The surface this nanobody covers on 7,8-dihydroneopterin aldolase, a folate pathway enzyme from Pseudomonadota, is mostly helical. It runs from a short loop, across the face of a helix, to the last few residues of the chain.

Target sequence: MKGVVTIKGLEPETVIGCYDWEREIKQRLVIDLAMTTDFSAAAKSDDLPDALDYAAISEHVIAFVEGTNFQLLEALSAAIATEIFQNWPVFQLRIDIDKPGAVKTASSVGVSLTVDRADVL

Starting nanobody: ELQLVESGGGLVQAGGSLTVSCAASGFTLSGLTSGWSRQAPGKERELVAAIYGSGIIDYADTVKGRFTISRDNAKNTLYLQMNSLKPEDTAMYYCAIVEITGSGYERYWGQGTQVTVSG

Backbone model:
């Protein structure tokens, strides 16, 4: 039984972007995750240890992103995907990263990545 | 400085077994995503097996039940045990790892070891 676990609105602050001024400040990002995983054990047992640990994933992703200094959102999204696949039993991942206020005339700009675990190698 | 060196390839009869290995130097395999890919003549490289940092293991459908990937962290070496080999398994076998830093994503591949299955 496959299902999707979602985490919406993770808000790390990190160095991101190509411009000189961006290299000197931290910017807030908004990150949504949709993680395809096997629901069978948790659905049958109703036991917390059998479920994908979205609290641990949230904490890890925040800490990881805040320790990075990528230039491109595309590169950051690929790095986040690889971190999740390395540590949790996720088969497929959709990542949306928004950079609020980066373009004056838009509320946010961002990237969307959909990737399978096998694509990491 | 960083190197992956595959070994153990060779000629084997169909139905036979072979173990290939990948010795890593310049970094530690423990906790990294690593795996084996293969490329047959005239075909694209395909993932054969992977161990992710968490210890989760994937196999290509074409090798499930016949191949076993393992990692010896003390020897810093990745292995692929190949049983019930078929002529279709003939390929150059490449060891790969992924390393992520705070500013980069890098995939490293070895030079490969040839596996040839006859009969």
């Amino acid at each position: 039984m496959k299902g999707v676990v979602t985490i919406k609105g993770l808000e790390p602050e990190t160095v991101i972007g190509c411009y000189d001024w961006e290299r000197e400040i931290k910017q807030r990002l908004v990150i949504d995750l949709a993680m395809t995983t096997d629901f069978s054990a948790a659905a049958k047992s109703d036991d917390l240890p059998d479920a994908l640990d979205y609290a641990a994933i949230s904490e890890h992703v925040i800490a990881f992103v805040e320790g990075t200094n990528f230039q491109l959102l595309e590169a950051l999204s690929a790095a986040i995907a690889t971190e999740i696949f390395q540590n949790w039993p996720v088969f497929q991942l959709r990542i949306d990263i928004d950079k609020p206020g980066a373009v004056k005339t838009a509320s946010s700009v961002g990237v969307s990545l959909t990737v399978d675990r096998a694509d990491v190698l | 400085e960083l190197q992956l060196v595959e070994s153990g390839g060779g000629l084997v009869q169909a139905g036979g077994s072979l173990t290939v290995s990948c010795a890593a130097s310049g970094f530690t395999l423990s906790g990294l995503t690593s795996g084996w890919s293969r490329q047959a003549p005239g075909k694209e490289r395909e993932l054969v097996a992977a161990i992710y940092g968490s210890g989760i293991i994937d196999y290509a459908d074409t090798v499930k039940g016949r191949f076993t990937i393992s990692r010896d962290n003390a020897k810093n070496t990745l292995y692929l045990q190949m049983n019930s080999l078929k002529p279709e398994d003939t390929a150059m076998y490449y060891c790969a790892i992924v390393e992520i830093t705070g500013s980069g994503y890098e995939r490293y591949w070895g030079q490969g070891t040839q596996v040839t299955v006859s009969g």

Residues are numbered sequentially along each chain, without an antibody numbering scheme. At the start, the binder's CDR1 and CDR2 loops met target Gln86, and CDR2 also reached Arg117. CDR3 stretched from target Asn69, past Phe64 and Thr82, to the tail formed by Asp119, Val120 and Leu121.

Every structure and effect described here was computed, and none was confirmed by experiment. Each trial made one or two substitutions in the running best and was compared with it.

## Trial 1: G104E

The predicted effect of G104E in CDR3 was negative. Binder Gly104 had only grazed target Phe70, and with glutamate there, the nanobody could not be placed reliably. A long, charged side chain may be a poor neighbor for that aromatic ring.

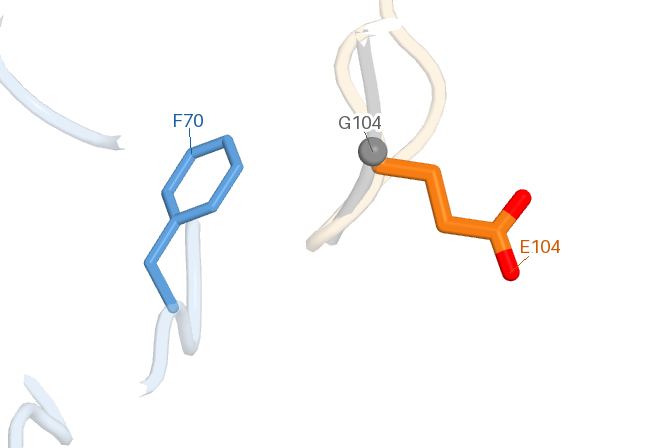
G104E beside target Phe70, with the old residue in gray, the new one in orange and the target in blue. Each close-up shows one of several predicted models, with close polar atoms joined by dashes; a bond that most other predictions lack is treated as absent in the text.

## Trial 2: G102P/S103N

G102P/S103N, also in CDR3, had a neutral predicted effect and was not kept. Binder Pro102 retained glycine's backbone hydrogen bond with target Asn69, while Asn103, like the serine before it, just brushed target Asn69 and Phe70. Proline has no backbone NH to donate, but its carbonyl can still accept a hydrogen bond.

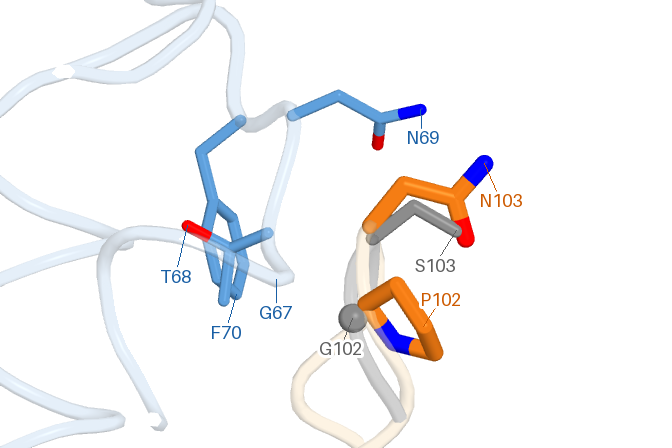
G102P/S103N near target Gly67, Thr68, Asn69 and Phe70.

## Trial 3: G53T/G102Y

For G53T/G102Y, the predicted effect was negative. Both binder glycines had made backbone hydrogen bonds, Gly53 in CDR2 with target Gln86 and Gly102 with target Asn69. The variant gave no dependable complex. Added side chains might crowd such close backbone approaches, though either substitution could be responsible.

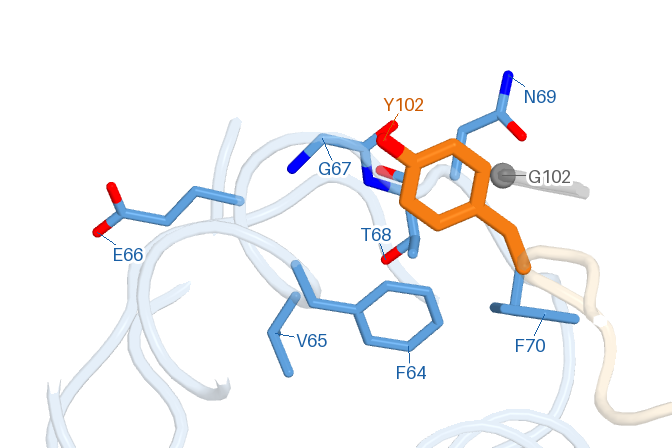
G102Y laid onto the earlier design's pose, beside target Phe64 through Phe70.

## Trial 4: T33Y/G53S

T33Y/G53S also came out negative in the prediction. In CDR1, binder Thr33 had hydrogen-bonded to target Gln86 and rested against both it and Leu121, while binder Gly53 held the Gln86 backbone. Enlarging both may have overfilled this spot, but the new arrangement was too uncertain to tell.

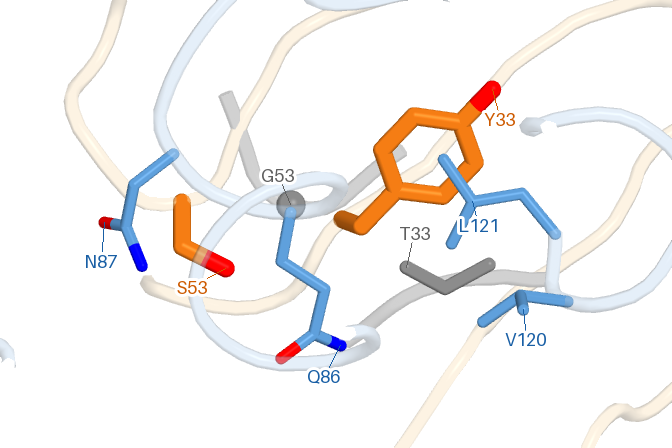
T33Y/G53S with target Gln86, Asn87, Val120 and Leu121.

## Trial 5: Y52W

The predicted effect of Y52W in CDR2 was neutral, so tyrosine stayed. Binder Tyr52 had lain against target Arg117, and the larger tryptophan also reached Phe85, Gln86 and Val120. Elsewhere, binder Tyr105 gained contact with target Ala78 but lost its hydrogen bond to Val120, and binder Ile56 left target Pro89. The gains and losses may have cancelled.

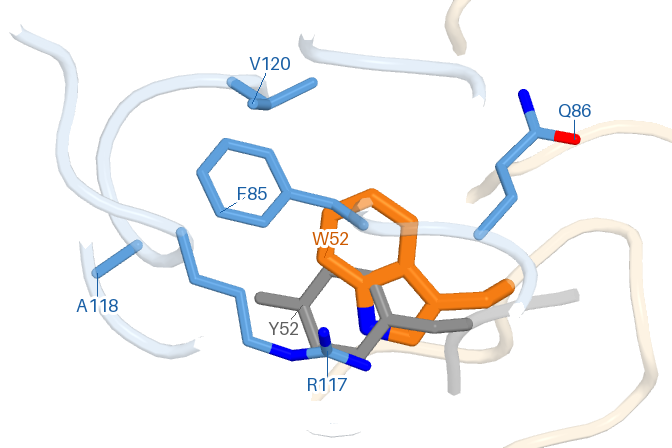
Y52W among target Phe85, Gln86, Arg117 and Val120.

## Trial 6: G35T/Y52V

Pairing G35T in CDR1 with Y52V gave a negative predicted effect. Binder Gly35 had been at the edge of contact with target Leu121, and Tyr52 had offered target Arg117 a flat ring, which valine lacks. No trustworthy structure emerged, and the two substitutions cannot be separated.

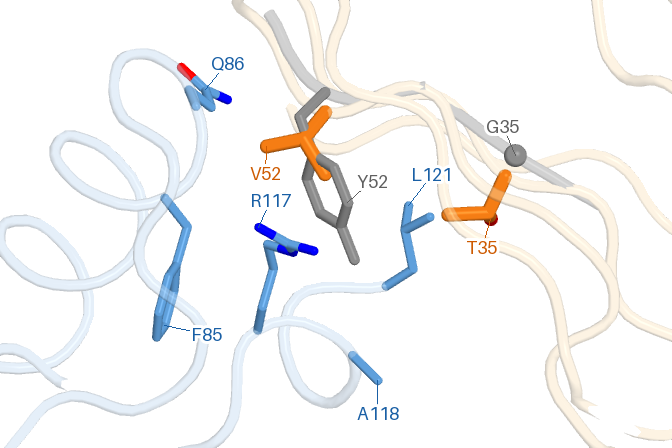
G35T/Y52V laid onto the earlier design's pose, near target Gln86, Arg117 and Leu121.

## Trial 7: Y52L

On its own, Y52L had a negative predicted effect. The binder's position became uncertain once leucine replaced the ring against target Arg117. Since tryptophan was tolerated, this site may prefer a broad aromatic face, a common partner for arginine, to a side chain that is simply hydrophobic.

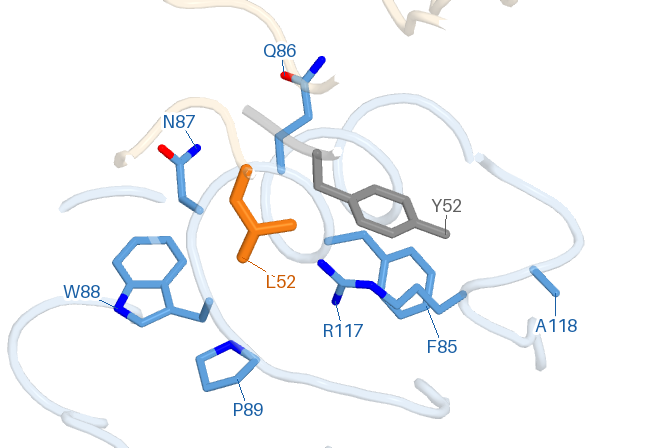
Y52L with target Phe85 through Pro89, Arg117 and Ala118.

## Trial 8: Y52F/D58Q

The prediction for Y52F/D58Q was negative. Phenylalanine preserved the binder's ring but dropped its hydroxyl, while glutamine removed the charge that had let binder Asp58 form a salt bridge with target Arg117. Two partners of that arginine thus changed together, and there was no reliable complex to show which mattered more.

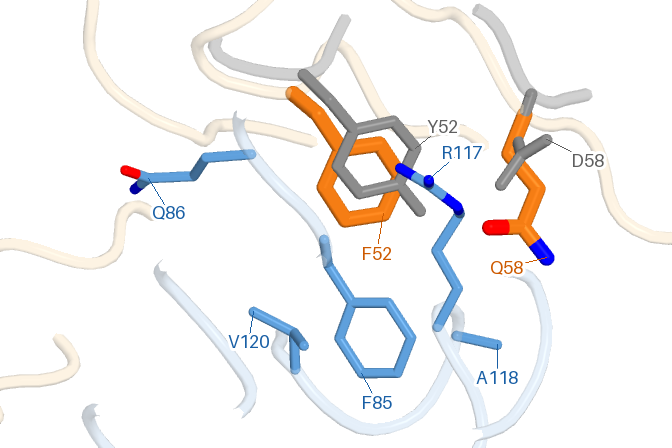
Y52F/D58Q near target Phe85, Gln86, Arg117 and Val120.

## Trial 9: R107M

R107M in CDR3 produced a negative predicted effect. Binder Arg107 had hydrogen-bonded to the backbone of target Asp119 and Val120 and leaned on Leu121. Methionine is also long and flexible but cannot donate those bonds, which may explain why the variant found no clear placement.

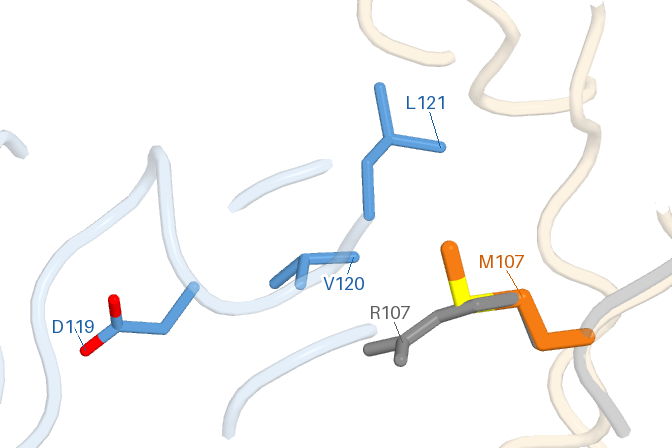
R107M laid onto the earlier design's pose, beside target Asp119, Val120 and Leu121.

## Trial 10: I100L/R107I

With I100L/R107I, the predicted effect was again negative. Binder Ile100 had nestled against target Phe64 and Thr82, and leucine branches differently. Isoleucine at 107, like methionine, cannot replace arginine's hydrogen bonds to the target's tail. That loss alone might suffice, but the variant's contacts could not be assigned.

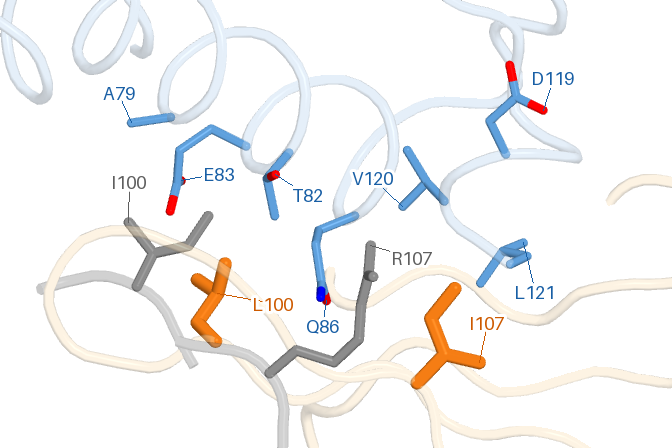
I100L/R107I with target Ala79, Thr82, Glu83 and Asp119 through Leu121.

## Trial 11: S54E

S54E in CDR2 had a positive predicted effect and entered the running best. Binder Ser54 had hydrogen-bonded to the backbone of target Gln86 and touched Asn87, whereas glutamate only skimmed Gln86. Binder Thr33 gained a backbone hydrogen bond to that glutamine, Tyr105 traded target Thr82 for Ala78, and binder Ile56 lost target Pro89. The benefit may have been indirect, as glutamate's own contacts do not explain it.

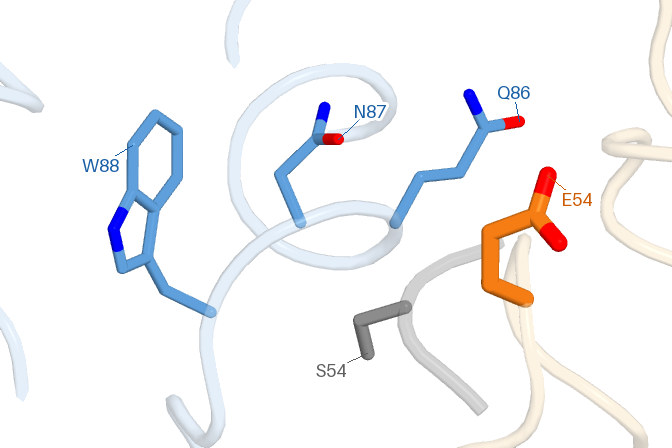
S54E beside target Gln86, Asn87 and Trp88.

## Trial 12: T33F/Y105L

The predicted effect of T33F/Y105L was negative. Binder Phe33 pressed against target Thr82, Phe85, Gln86 and Val120 but lacked threonine's hydrogen bonds to Gln86. Binder Leu105 touched target Asp119 and Val120, giving up tyrosine's contact with Ala78 and its bond to the Val120 backbone.

The nanobody shifted, making some new contacts while its Ile100 left target Phe64 and Ala79 and its Leu47 left target Ala118. Extra nonpolar contact apparently did not repay these losses.

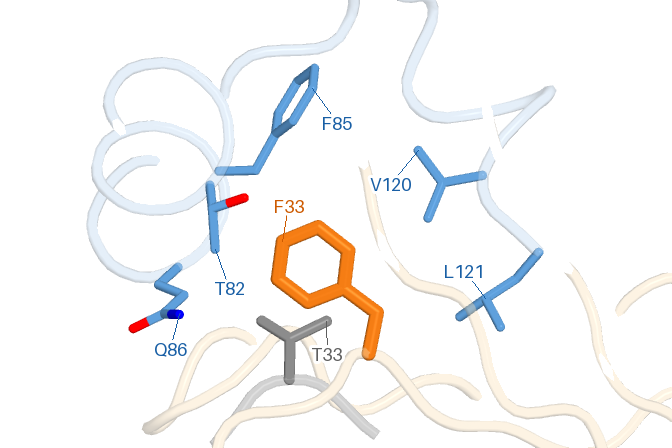
T33F among target Thr82, Phe85, Gln86, Val120 and Leu121.

## Trial 13: G53K/G102P

G53K/G102P had a strongly negative predicted effect. Binder Gly53 had by now only light contact with target Gln86, Gly102 still bonded to target Asn69, and the variant could not be positioned with confidence. Lysine is the likelier cause, since Pro102 was tolerated in trial 2 and every pair that replaced Gly53 fared worse, though none isolated that position.

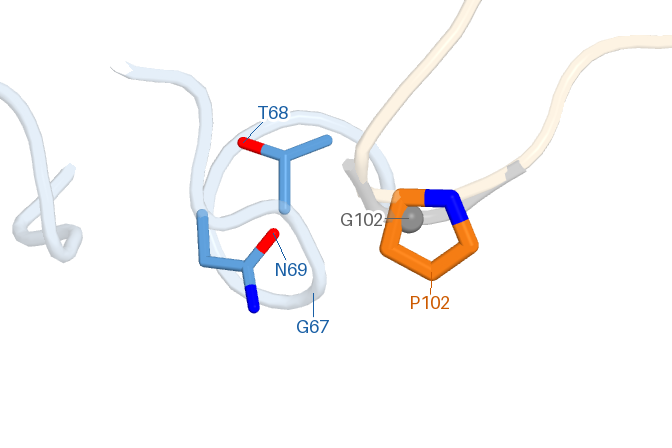
G102P beside target Gly67, Thr68 and Asn69.

## Trial 14: G102P/G104S

For G102P/G104S, the predicted effect was strongly positive, and both substitutions were carried forward. Locally, little changed: binder Pro102 kept the backbone bond with target Asn69, and Ser104, like glycine, grazed target Phe70. Binder Tyr105, however, gained contact with target Ala79 and a hydrogen bond to Thr82, and binder Ile56 reached target Arg117. Binder Val98 and Arg107 drew away from target Leu121, and Arg107 lost its bond to target Asp119.

Replacing two flexible glycines may have steadied CDR3 in a shape that seated Tyr105 better, but the credit belongs to the pair.

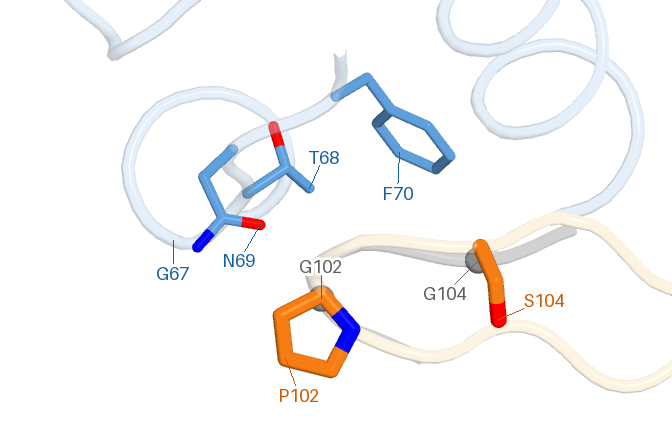
G102P/G104S along target Gly67 through Phe70.

## Trial 15: S103T

S103T was negative in its predicted effect. At this binder position, serine and threonine alike made only glancing contact with target Asn69 and Phe70, so the contacts do not explain the result.

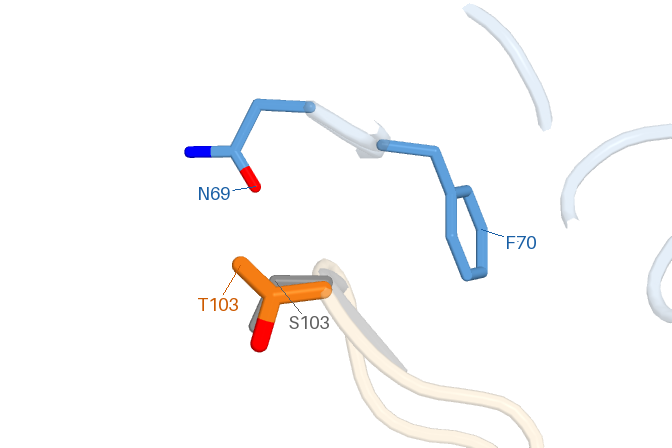
S103T near target Asn69 and Phe70.

## Trial 16: P102M

A negative predicted effect followed P102M. Binder Met102 kept the backbone bond with target Asn69 and added packing against it, but binder Tyr105 lost its hydrogen bond to target Thr82. This fits the idea that proline helped by shaping the loop.

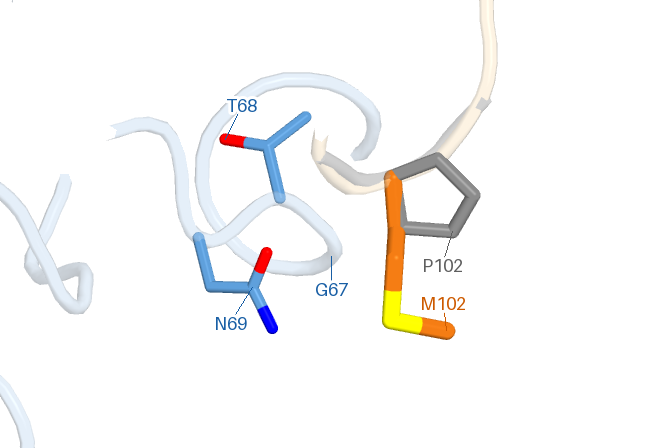
P102M beside target Gly67, Thr68 and Asn69.

## Trial 17: Y52I

The predicted effect of Y52I was negative. Isoleucine touched target Phe85, Gln86 and Arg117 but lacked the hydrogen bond that binder Tyr52 now made to the Arg117 backbone. Binder Val98 regained target Leu121, while Ile56 lost target Trp88 and Tyr105 lost its bond to target Thr82. As with leucine, an aliphatic side chain seemed a poor substitute for the ring.

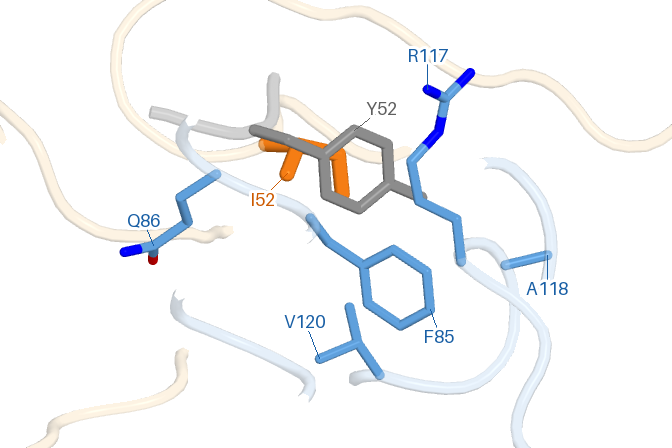
Y52I among target Phe85, Gln86, Arg117 and Val120.

## Trial 18: I100V/R107E

I100V/R107E came out strongly negative in the prediction. Binder Ile100 had been fitted against target Phe64, Ala79, Thr82 and Glu83, a space valine would fill less fully. Binder Arg107 was only loosely touching the tail, but glutamate would bring a negative charge near target Asp119. Without a credible structure, both explanations remain inferences.

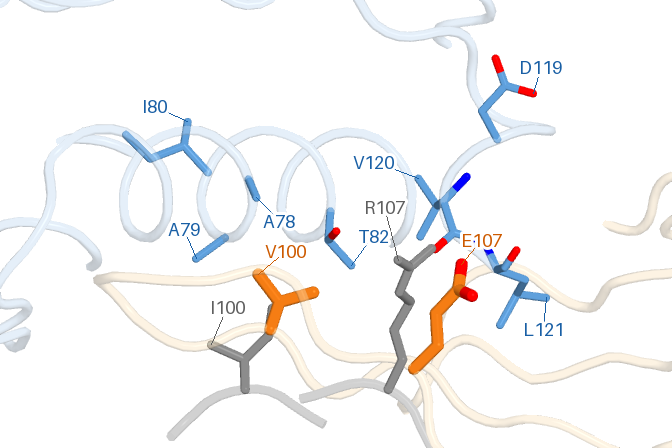
I100V/R107E laid onto the earlier design's pose, near target Ala79, Thr82 and Asp119 through Leu121.

## Trial 19: L32S

L32S in CDR1 gave a positive predicted effect and joined the running best. Both leucine and serine had only marginal contact with target Gln86. Binder Arg107 settled back against target Leu121, while binder Val98 lost target Val120. These small changes offer no clear reason for the gain.

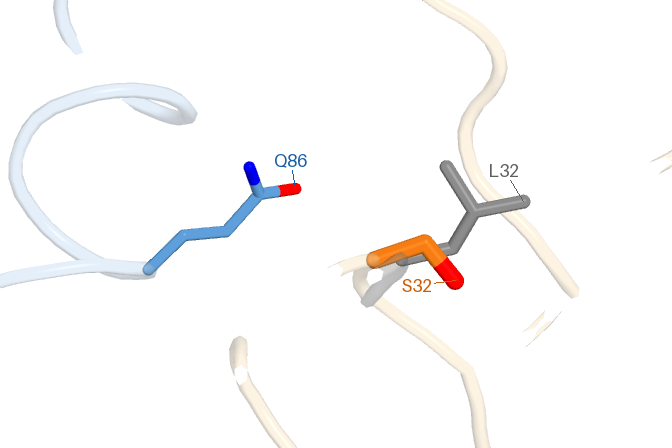
L32S near target Gln86.

## What this target wants

The best design overall carried L32S/S54E/G102P/G104S. Their combined predicted effect was strongly positive relative to the start, and the interface was modelled with confidence.

Final nanobody: ELQLVESGGGLVQAGGSLTVSCAASGFTLSGSTSGWSRQAPGKERELVAAIYGEGIIDYADTVKGRFTISRDNAKNTLYLQMNSLKPEDTAMYYCAIVEITPSSYERYWGQGTQVTVSG

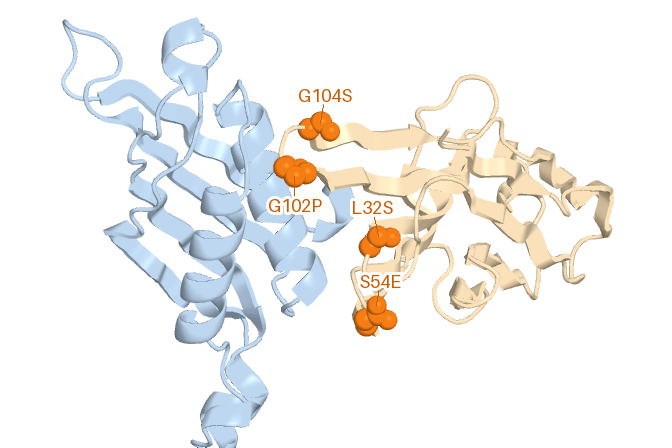
The final complex, with the target in pale blue, the binder in pale orange and the L32S/S54E/G102P/G104S side chains as orange spheres.

The predictions favor keeping the binder's main contact residues. Small, polar Thr33 hydrogen-bonds to target Gln86. Target Arg117 is met by a large aromatic at binder position 52, either tyrosine or tryptophan, along with hydrophobic Ile56 and acidic Asp58. Binder Ile100 covers target Phe64, Ala79 and Thr82, while binder Tyr105 lies against target Ala78 and Ala79 and hydrogen-bonds to Thr82. At the target's tail, framework Leu47 supplies nonpolar contact and binder Arg107 a hydrogen bond donor.

Around that core, the predictions favor Ser32, Glu54 and Pro102 paired with Ser104 in the binder, although their side chains make little contact. They disfavor aliphatic residues at 52, glutamate at 104, threonine at 103 and methionine in place of Pro102 or Arg107. On the weaker evidence of paired substitutions, they also favor leaving Gly53 and Ile100 alone and avoiding bulky rings at 33.